Mutating an antibody Fv against an autophagy-related protein

The target is an autophagy-related protein from fabids.

Target sequence: MPERRQAEAARIREKYPDRIPVIVERAEKTDVPEIDKKKYLVPADLTVGQFVYVVRKRIKLSPEKAIFIFVKNILPPTAAMMSAIYEENKDEDGFLYMTYSGENTFGMMI

Starting Fv, with VH and VL each numbered sequentially: VH: QVQLKESGPGLVQPSQTLSLTCTVSGFSLTDYDVNWVRQATGRGLEWMGGVEFDGDTNYNSALKSRLTITRDTSKSQVFLKMHSLQSEDTATYYCARSDGFGFLIHGGMIAWGQGTTVTVSS VL: DIQMTQSPASLSASLGETVTIECRASEDIIRFLAWYQQKPGKSPQLLIYNSNNLETGVPSRFSGSGSGTQYSLKINSLQSEDVASYFCQHYSDPPSTFGGGTKLELK

Computed backbone of the complex, before any changes:
Amino acid sequence: MPERRQAEAARIREKYPDRIPVIVERAEKTDVPEIDKKKYLVPADLTVGQFVYVVRKRIKLSPEKAIFIFVKNILPPTAAMMSAIYEENKDEDGFLYMTYSGENTFGMMI
Amino acid sequence: QVQLKESGPGLVQPSQTLSLTCTVSGFSLTDYDVNWVRQATGRGLEWMGGVEFDGDTNYNSALKSRLTITRDTSKSQVFLKMHSLQSEDTATYYCARSDGFGFLIHGGMIAWGQGTTVTVSS
Amino acid sequence: DIQMTQSPASLSASLGETVTIECRASEDIIRFLAWYQQKPGKSPQLLIYNSNNLETGVPSRFSGSGSGTQYSLKINSLQSEDVASYFCQHYSDPPSTFGGGTKLELK
């Protein structure tokens, strides 16, 4: 499984160097809706803020509700490029994993 | 060389089903989205729907109840089937490739077919 | 669904003039907007994507701008080959929609 995703990500990056393979998952224990599409090929020059908006639209979140998207439990700057986030945070399998939540305190459960 | 070509009947009767084929070359359907867009003579463009690189489909809300888009990735073909044709469905039908991931990624439709004209005669 | 309102519907201008075409979305599309040129009898061609990025091979006299719900296409120093219909399109969320189009003619 990791080898298959690693090969897929390598193929994507070789063939489409301007694309970022991203997997988006919902955080545990959040009140925001589940996303219906988890795998994305994101333009390298898309900002984090633009991608947050894409996820917000995809989950059909009510306008009054907040959403936060984390990389390795850290909230990335909205002005950062997805390519910069990818190079610093990609998984061993070649995908960037992102987690969304209605709370900005990821992983704080007591 | 990236190419898309639409094919299908030029003349269809009202209430019948339209079936169109988009044959692509120069790229894999598992790497790009393909969209269907139509244009009545002298009118604007109407996005009908599309199939994403991973097989997900999206449809224009006004057409959703009678429109189905499918694909055969091994044959490099995308299909459009639309039921219950009426005279206002007379248009040129295009297939077009989006760069990467449809509505969630970069760019508009960079590569277009020549279009195929469909007339719905009463 | 997001509605795209494009204006003007038709436009007459002289060679060398600067023209602007407007496109407004019914909700924020965060620059997920493309502009297309369509010459008579031809398929549409992409001019600009993501609001302000010029597609390869498109003359630099074309430019796009805008954010939120308001977007513009600008043509500097109008040339005769720019006589065409122009369309905006959003792709921020399915379903995508096009603006109604602007027919550009020479005076």

All structures and outcomes described here are computed predictions, and none has been measured in the laboratory.

1. It seems that F to Y at VH position 101, L to I at VH 104, I to S at VL 30 and F to Y at VL 32, placed together in the starting design, are unfavorable to predicted binding. Originally, VH F101 rests on target L41, and VH L104 lies against target K37, Y40, V54 and R58. VL I30 meets target Q50 and Y53, while VL F32 covers target V54. The mutant has no reliable bound model, and no single mutation can be blamed.

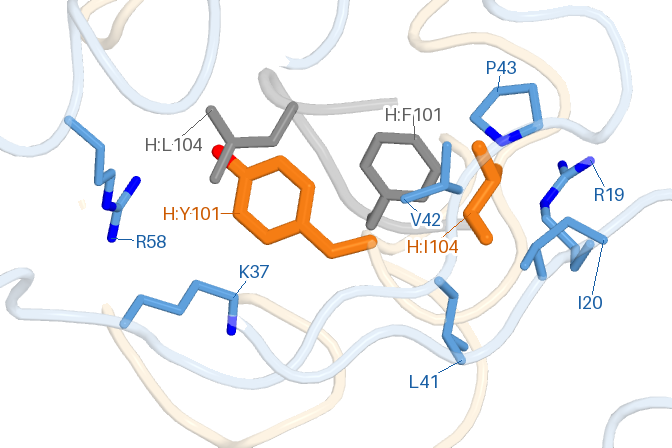
VH F101 to Y and L104 to I near target K37, L41 and R58, with old side chains gray, new ones orange and target residues blue. Each close-up shows one of several predicted models, with close polar atoms joined by dashes; only those that persist from model to model count as bonds in the text.

2. If H to P at VH position 106 is introduced, the prediction is impaired binding relative to the starting design. This CDR-H3 histidine only grazes target R19, so there is little side-chain contact to lose. Proline restricts the backbone and removes an amide hydrogen, which might distort the loop, but the mutant's placement is too uncertain to tell.

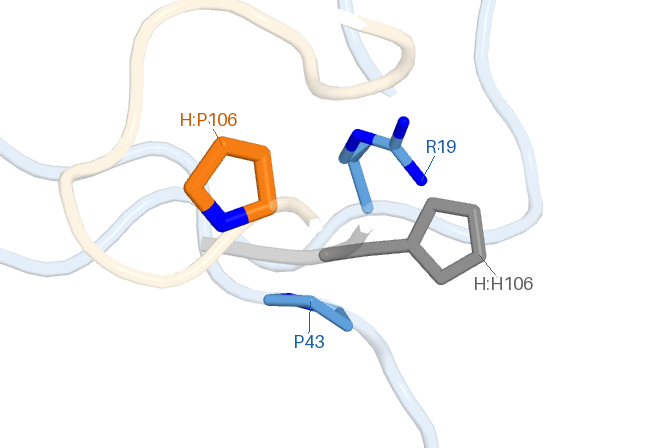
VH H106 to P, shown with target R19 and P43.

3. Assuming the starting design acquires L to K at VH position 104, the complex is expected to be less stable. The leucine's neighbors include target K37 and R58 as well as Y40 and V54. A lysine would bring positive charge into an already positive patch. Repulsion is a plausible inference, although no dependable pose is available to show it.

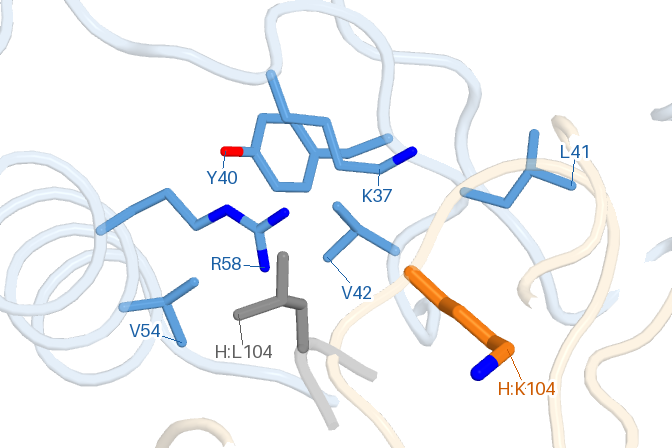
VH L104 to K among target K37, Y40, V54 and R58.

4. The mutation F to L at VL position 32 is flagged as probably looser than the starting design, according to the prediction. The CDR-L1 phenylalanine lies against target V54. Leucine is also hydrophobic, but it is smaller and lacks a flat ring, so it may cover that surface less well. Its own contacts cannot be assigned with confidence.

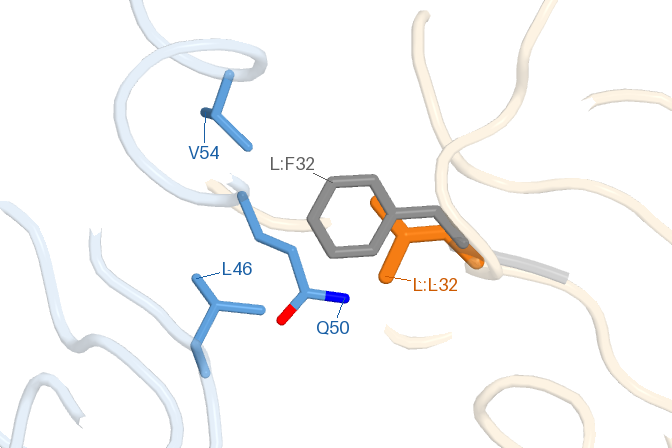
VL F32 to L beside target L46, Q50 and V54.

5. It seems that combining F to L at VH position 101 with E to H at VL 27, I to Y at VL 30 and N to R at VL 53 is unfavorable to modelled binding. The set removes the acid that pairs VL E27 with target K57 and alters the side chains facing target L41, Q50 and Y53. VL N53 has no consistent partner to lose. Without a trustworthy pose, these effects cannot be separated, and the starting design stays.

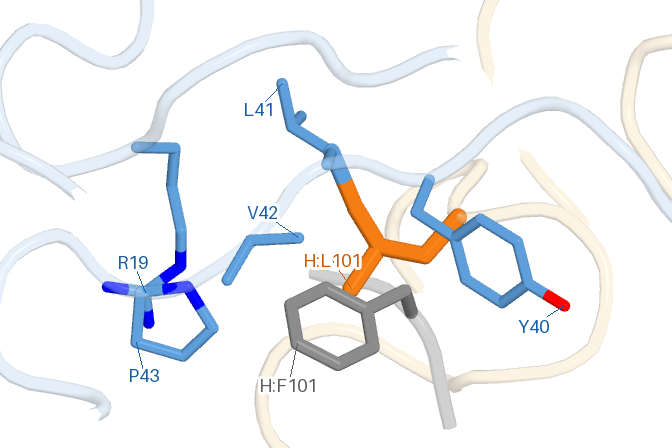
VH F101 to L near target Y40, L41 and P43.

6. If F to N at VH position 101 is introduced alone, the computed verdict for binding is impairment. A short, neutral amide replaces the ring that leans on target L41, and the mutant finds no convincing placement. Asparagine may give up that hydrophobic contact without supplying anything in return.

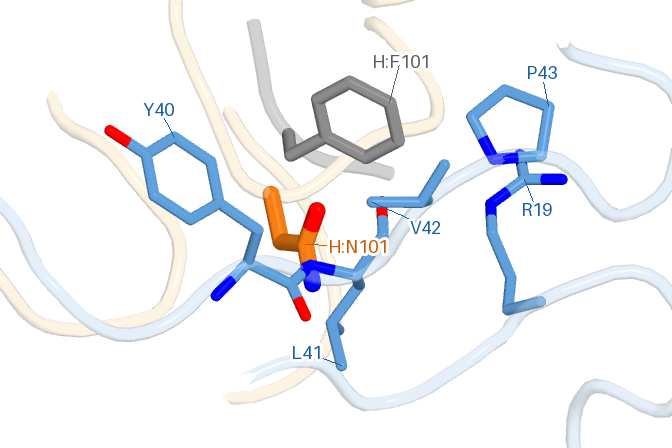
VH F101 to N, shown with target R19, L41 and P43.

7. Assuming the binder acquires D to Y at VH position 54, I to Y at VH 105, I to H at VL 30 and N to K at VL 53, the complex is predicted to be less stable. In the starting design, VH D54 joins its CDR-H2 neighbors E52 and D56 in salt bridges to target K37, while VH I105 sits against target P43. Thinning that acidic cluster could be costly, but the other mutations may matter as much, and the new contacts are unresolved.

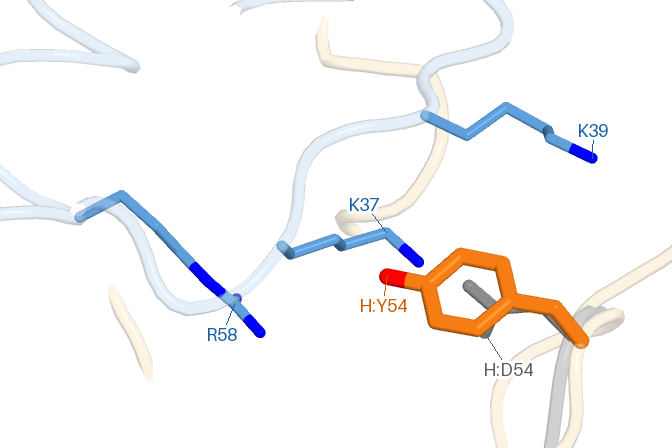
VH D54 to Y near target K37, K39 and R58.

8. The mutation I to S at VL position 30 is flagged by the prediction as probably looser than the best design so far, which is still the starting one. Isoleucine lays a branched hydrocarbon against target Q50 and Y53. Serine may be too small and polar to cover this stretch of helix, although the mutant cannot be positioned reliably.

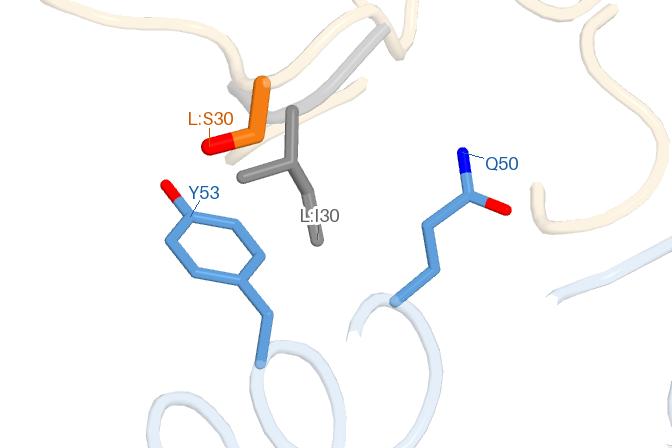
VL I30 to S beside target Q50 and Y53.

9. It seems that D to Q at VL position 93, placed in the starting design, works against predicted binding. This CDR-L3 aspartate touches target K57. Glutamine is longer and uncharged, so it probably forfeits some attraction to the lysine. Where the glutamine would sit remains uncertain.

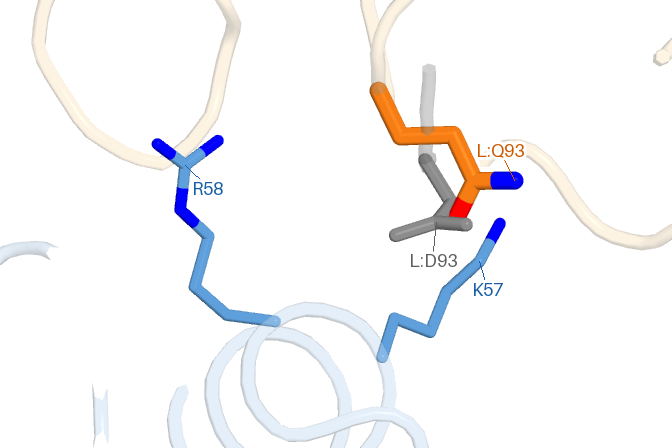
VL D93 to Q, shown with target K57 and R58.

10. If H to W at VH position 106 is introduced, the predicted verdict for binding is essentially no change. Where histidine brushes target R19, the larger tryptophan settles against target L41. A ring on a leucine is a reasonable hydrophobic match, yet a new contact need not bring a net gain. The mutation is not kept.

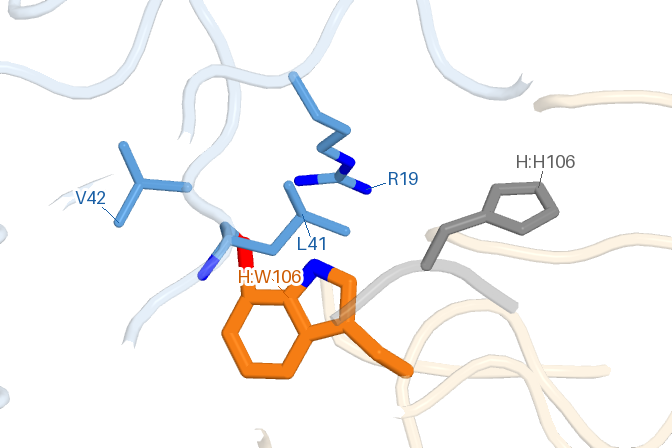
VH H106 to W near target R19, L41 and V42.

11. Assuming the starting design acquires F to S at VH position 101, the modelled complex will be less stable. The ring on target L41 is gone, and no credible bound arrangement emerges. As with asparagine, a small, neutral polar group appears to offer nothing that repays the lost packing.

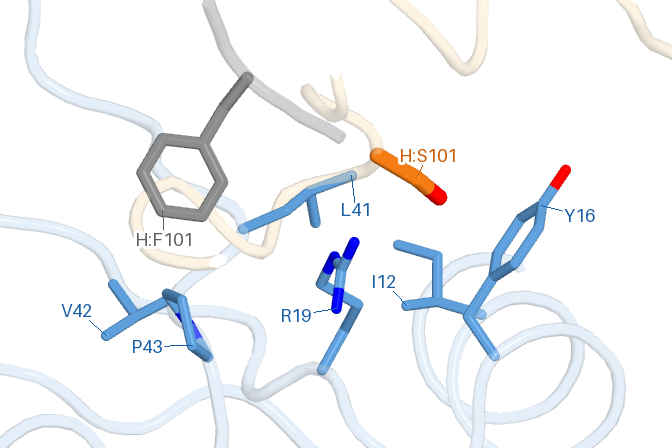
VH F101 to S, shown with target I12, Y16 and L41.

12. The combination of L to S at VH position 104, I to S at VH 105, N to Y at VL 52 and P to L at VL 95 is flagged as probably indistinguishable from the starting design in predicted binding. The Fv shifts on the target. VH S104 meets target P43 in place of the leucine's K37, Y40, V54 and R58, while VH S105 only skims target P43 and D45. Neither VL position has a lasting contact before or after. A new salt bridge from VH E52 to target R58 may offset the reduced packing. None of these mutations is carried forward.

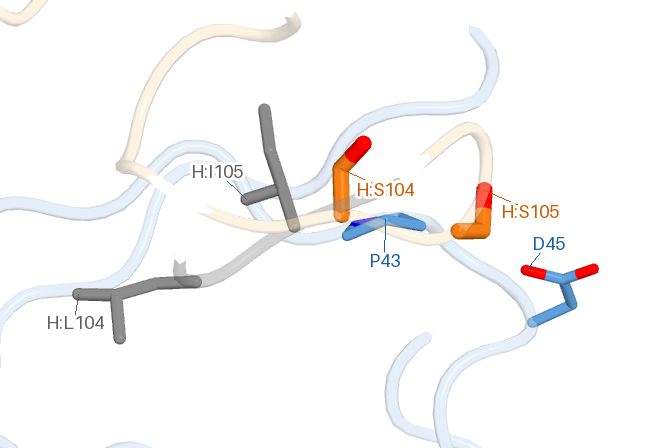
VH L104 to S and I105 to S near target P43 and D45.

13. It seems that G to Y at VH position 100, together with I to L at VL 30, R to K at VL 31 and F to L at VL 32, is unfavorable to computed binding. VH G100 lies just within reach of target R19 and L41, where tyrosine might crowd the loop. VL I30 and F32 contact the target helix bearing Q50, Y53 and V54, whereas VL R31 has no steady partner. Leucine at VL 32 is already unfavorable alone, but its share here is unknown and the pose is unreliable. The starting design remains in place.

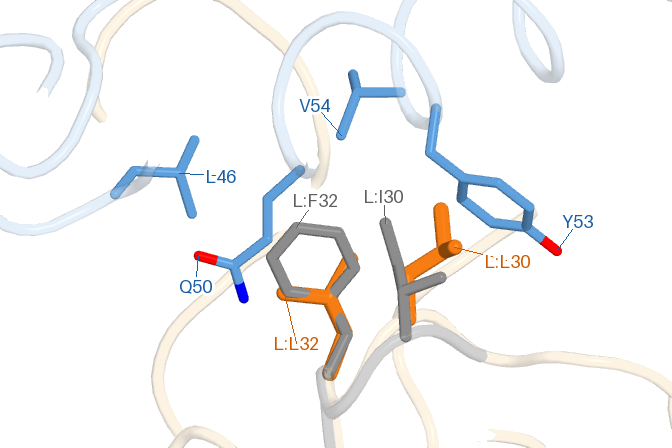
VL I30 to L and F32 to L beside target L46, Q50, Y53 and V54.

14. If F to E at VH position 101 is introduced, the predicted verdict for binding is a large improvement. The binder moves, and instead of resting on target L41, this residue forms salt bridges with target R11 and K15 and lies along I12, K15 and Y16. Glutamate seems to have the charge and reach for this basic helix, which asparagine and serine lack. Elsewhere, VH E52 pairs with target R58 and VH F53 meets target K37. The apparent costs are that VH D31 loses its salt bridge to target R11 and VH D56 approaches the like-charged target D36. This mutant becomes the best design so far.

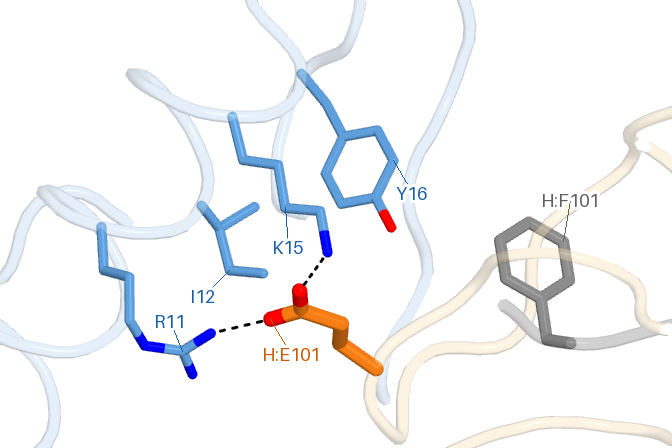
VH F101 to E, shown with target R11, I12, K15 and Y16.

15. Assuming this new design acquires G to Y at VH position 100, E to D at VH 101, F to H at VL 32 and Y to D at VL 49, the complex is expected to be far less stable. Beforehand, VH G100 lightly touches target Y16 and L41, VL F32 nestles against target P43, L46 and V54, and the framework residue VL Y49 hydrogen-bonds to target D18. The shorter VH D101 may struggle to reach target R11 and K15, and VL D49 could repel target D18. Both ideas are conjecture, since the mutations come together and yield no dependable pose. All are discarded.

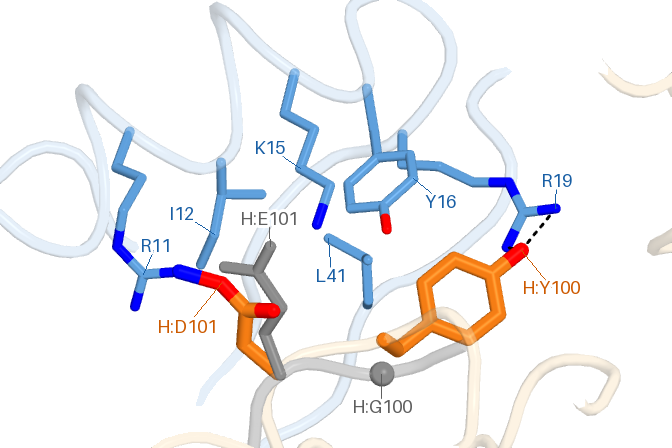
VH E101 to D and G100 to Y near target R11, K15, Y16 and L41.

16. The mutation F to Y at VH position 103 is flagged in the prediction as probably far looser than the best design so far. The phenylalanine sits among target E8, I12, K39, Y40, L41 and F95. Tyrosine keeps these neighbors and hydrogen-bonds to E8. However, VH E101 loses its packing against target I12, VH I105 loses its packing against target R19, and the backbone hydrogen bond between VH H106 and R19 disappears. The added hydroxyl may displace the loop at a cost greater than its own bond repays. The mutant is set aside.

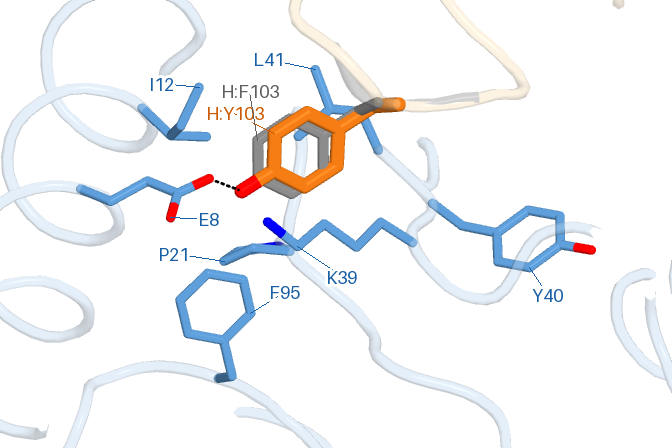
VH F103 to Y among target E8, I12, L41 and F95.

17. It seems that F to Y at VH position 103, L to Q at VH 104, R to I at VL 31 and N to K at VL 53, placed together in the best design so far, are favorable to predicted binding. VH Y103 again hydrogen-bonds to target E8. VH Q104 gives up the leucine's contact with target R58, but keeps the packing against K37 and Y40 and the backbone pairing with K39 and L41. VL 31 trades a salt bridge with target D45 for hydrophobic contact with L46, and VL 53, previously just brushing target D18, takes over the bridge to D45. VH I105 gains a backbone hydrogen bond to target R19, and VL D28 gains one to target K57 while also meeting Y53. Contacts lapse between VH F53 and target K37 and between VH D99 and target Y16, as does the VH H106 backbone bond to target R19. Because the tyrosine alone is strongly unfavorable, the gain appears to depend on one or more of its companions, though none is isolated. All four mutations are kept.

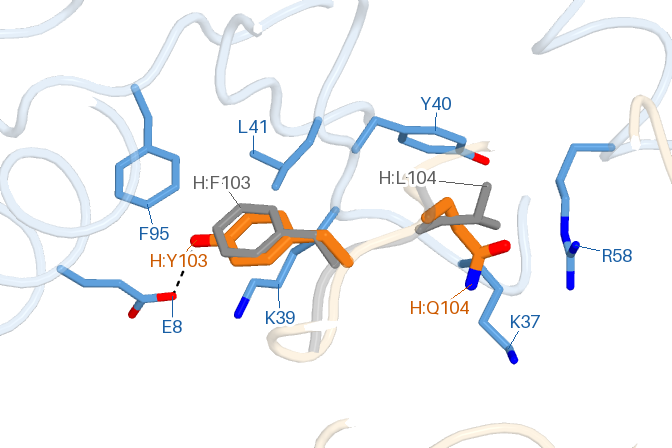
VH F103 to Y and L104 to Q, shown with target E8, K37, K39, Y40 and L41.

The best design overall carries VH E101, Y103 and Q104 with VL I31 and K53, and it is predicted to bind far better than the starting Fv.

Final sequence: VH: QVQLKESGPGLVQPSQTLSLTCTVSGFSLTDYDVNWVRQATGRGLEWMGGVEFDGDTNYNSALKSRLTITRDTSKSQVFLKMHSLQSEDTATYYCARSDGEGYQIHGGMIAWGQGTTVTVSS VL: DIQMTQSPASLSASLGETVTIECRASEDIIIFLAWYQQKPGKSPQLLIYNSNKLETGVPSRFSGSGSGTQYSLKINSLQSEDVASYFCQHYSDPPSTFGGGTKLELK

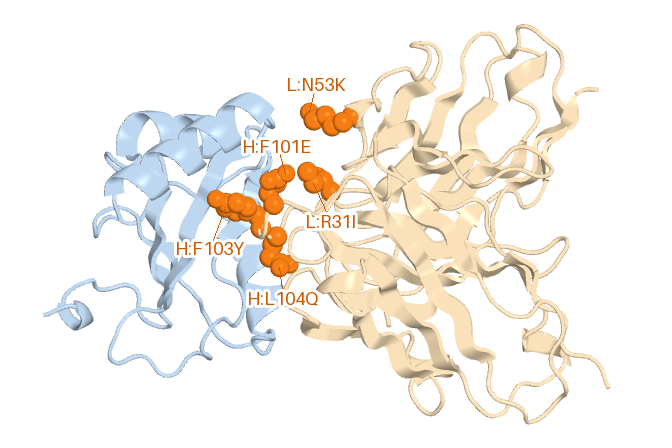
The whole final complex, with the target pale blue, the binder pale orange and side chains that differ from the start as orange spheres.

For this target, the predictions favor an interface centered on CDR-H3. The clearest preference is for glutamate at VH 101, a long acid that reaches target R11 and K15. An aromatic ring at VH 103 fits among target I12, L41 and F95. The backbone of VH 104, whether leucine or glutamine, pairs with the target strand at K39 and L41, and the hydrophobic VH I105 lies against target Y16, R19 and L41.

Around that center, the models favor acids at VH 52, 54 and 56 facing target K37, an acid at VL 93 facing target K57, and a basic partner for target D45, supplied in the final design by VL K53. The target helix running through Q50, Y53 and V54 suits substantial hydrophobic side chains, with isoleucine at VL 30 and phenylalanine at VL 32, while VL I31 covers nearby target L46.

The predictions disfavor small, neutral polar residues at VH 101, lysine at VH 104, proline at VH 106, smaller side chains at VL 30 or 32, and glutamine in place of the acid at VL 93. They also disfavor adding tyrosine at VH 103 on its own, so a new hydrogen bond is best judged together with what happens to the rest of the loop.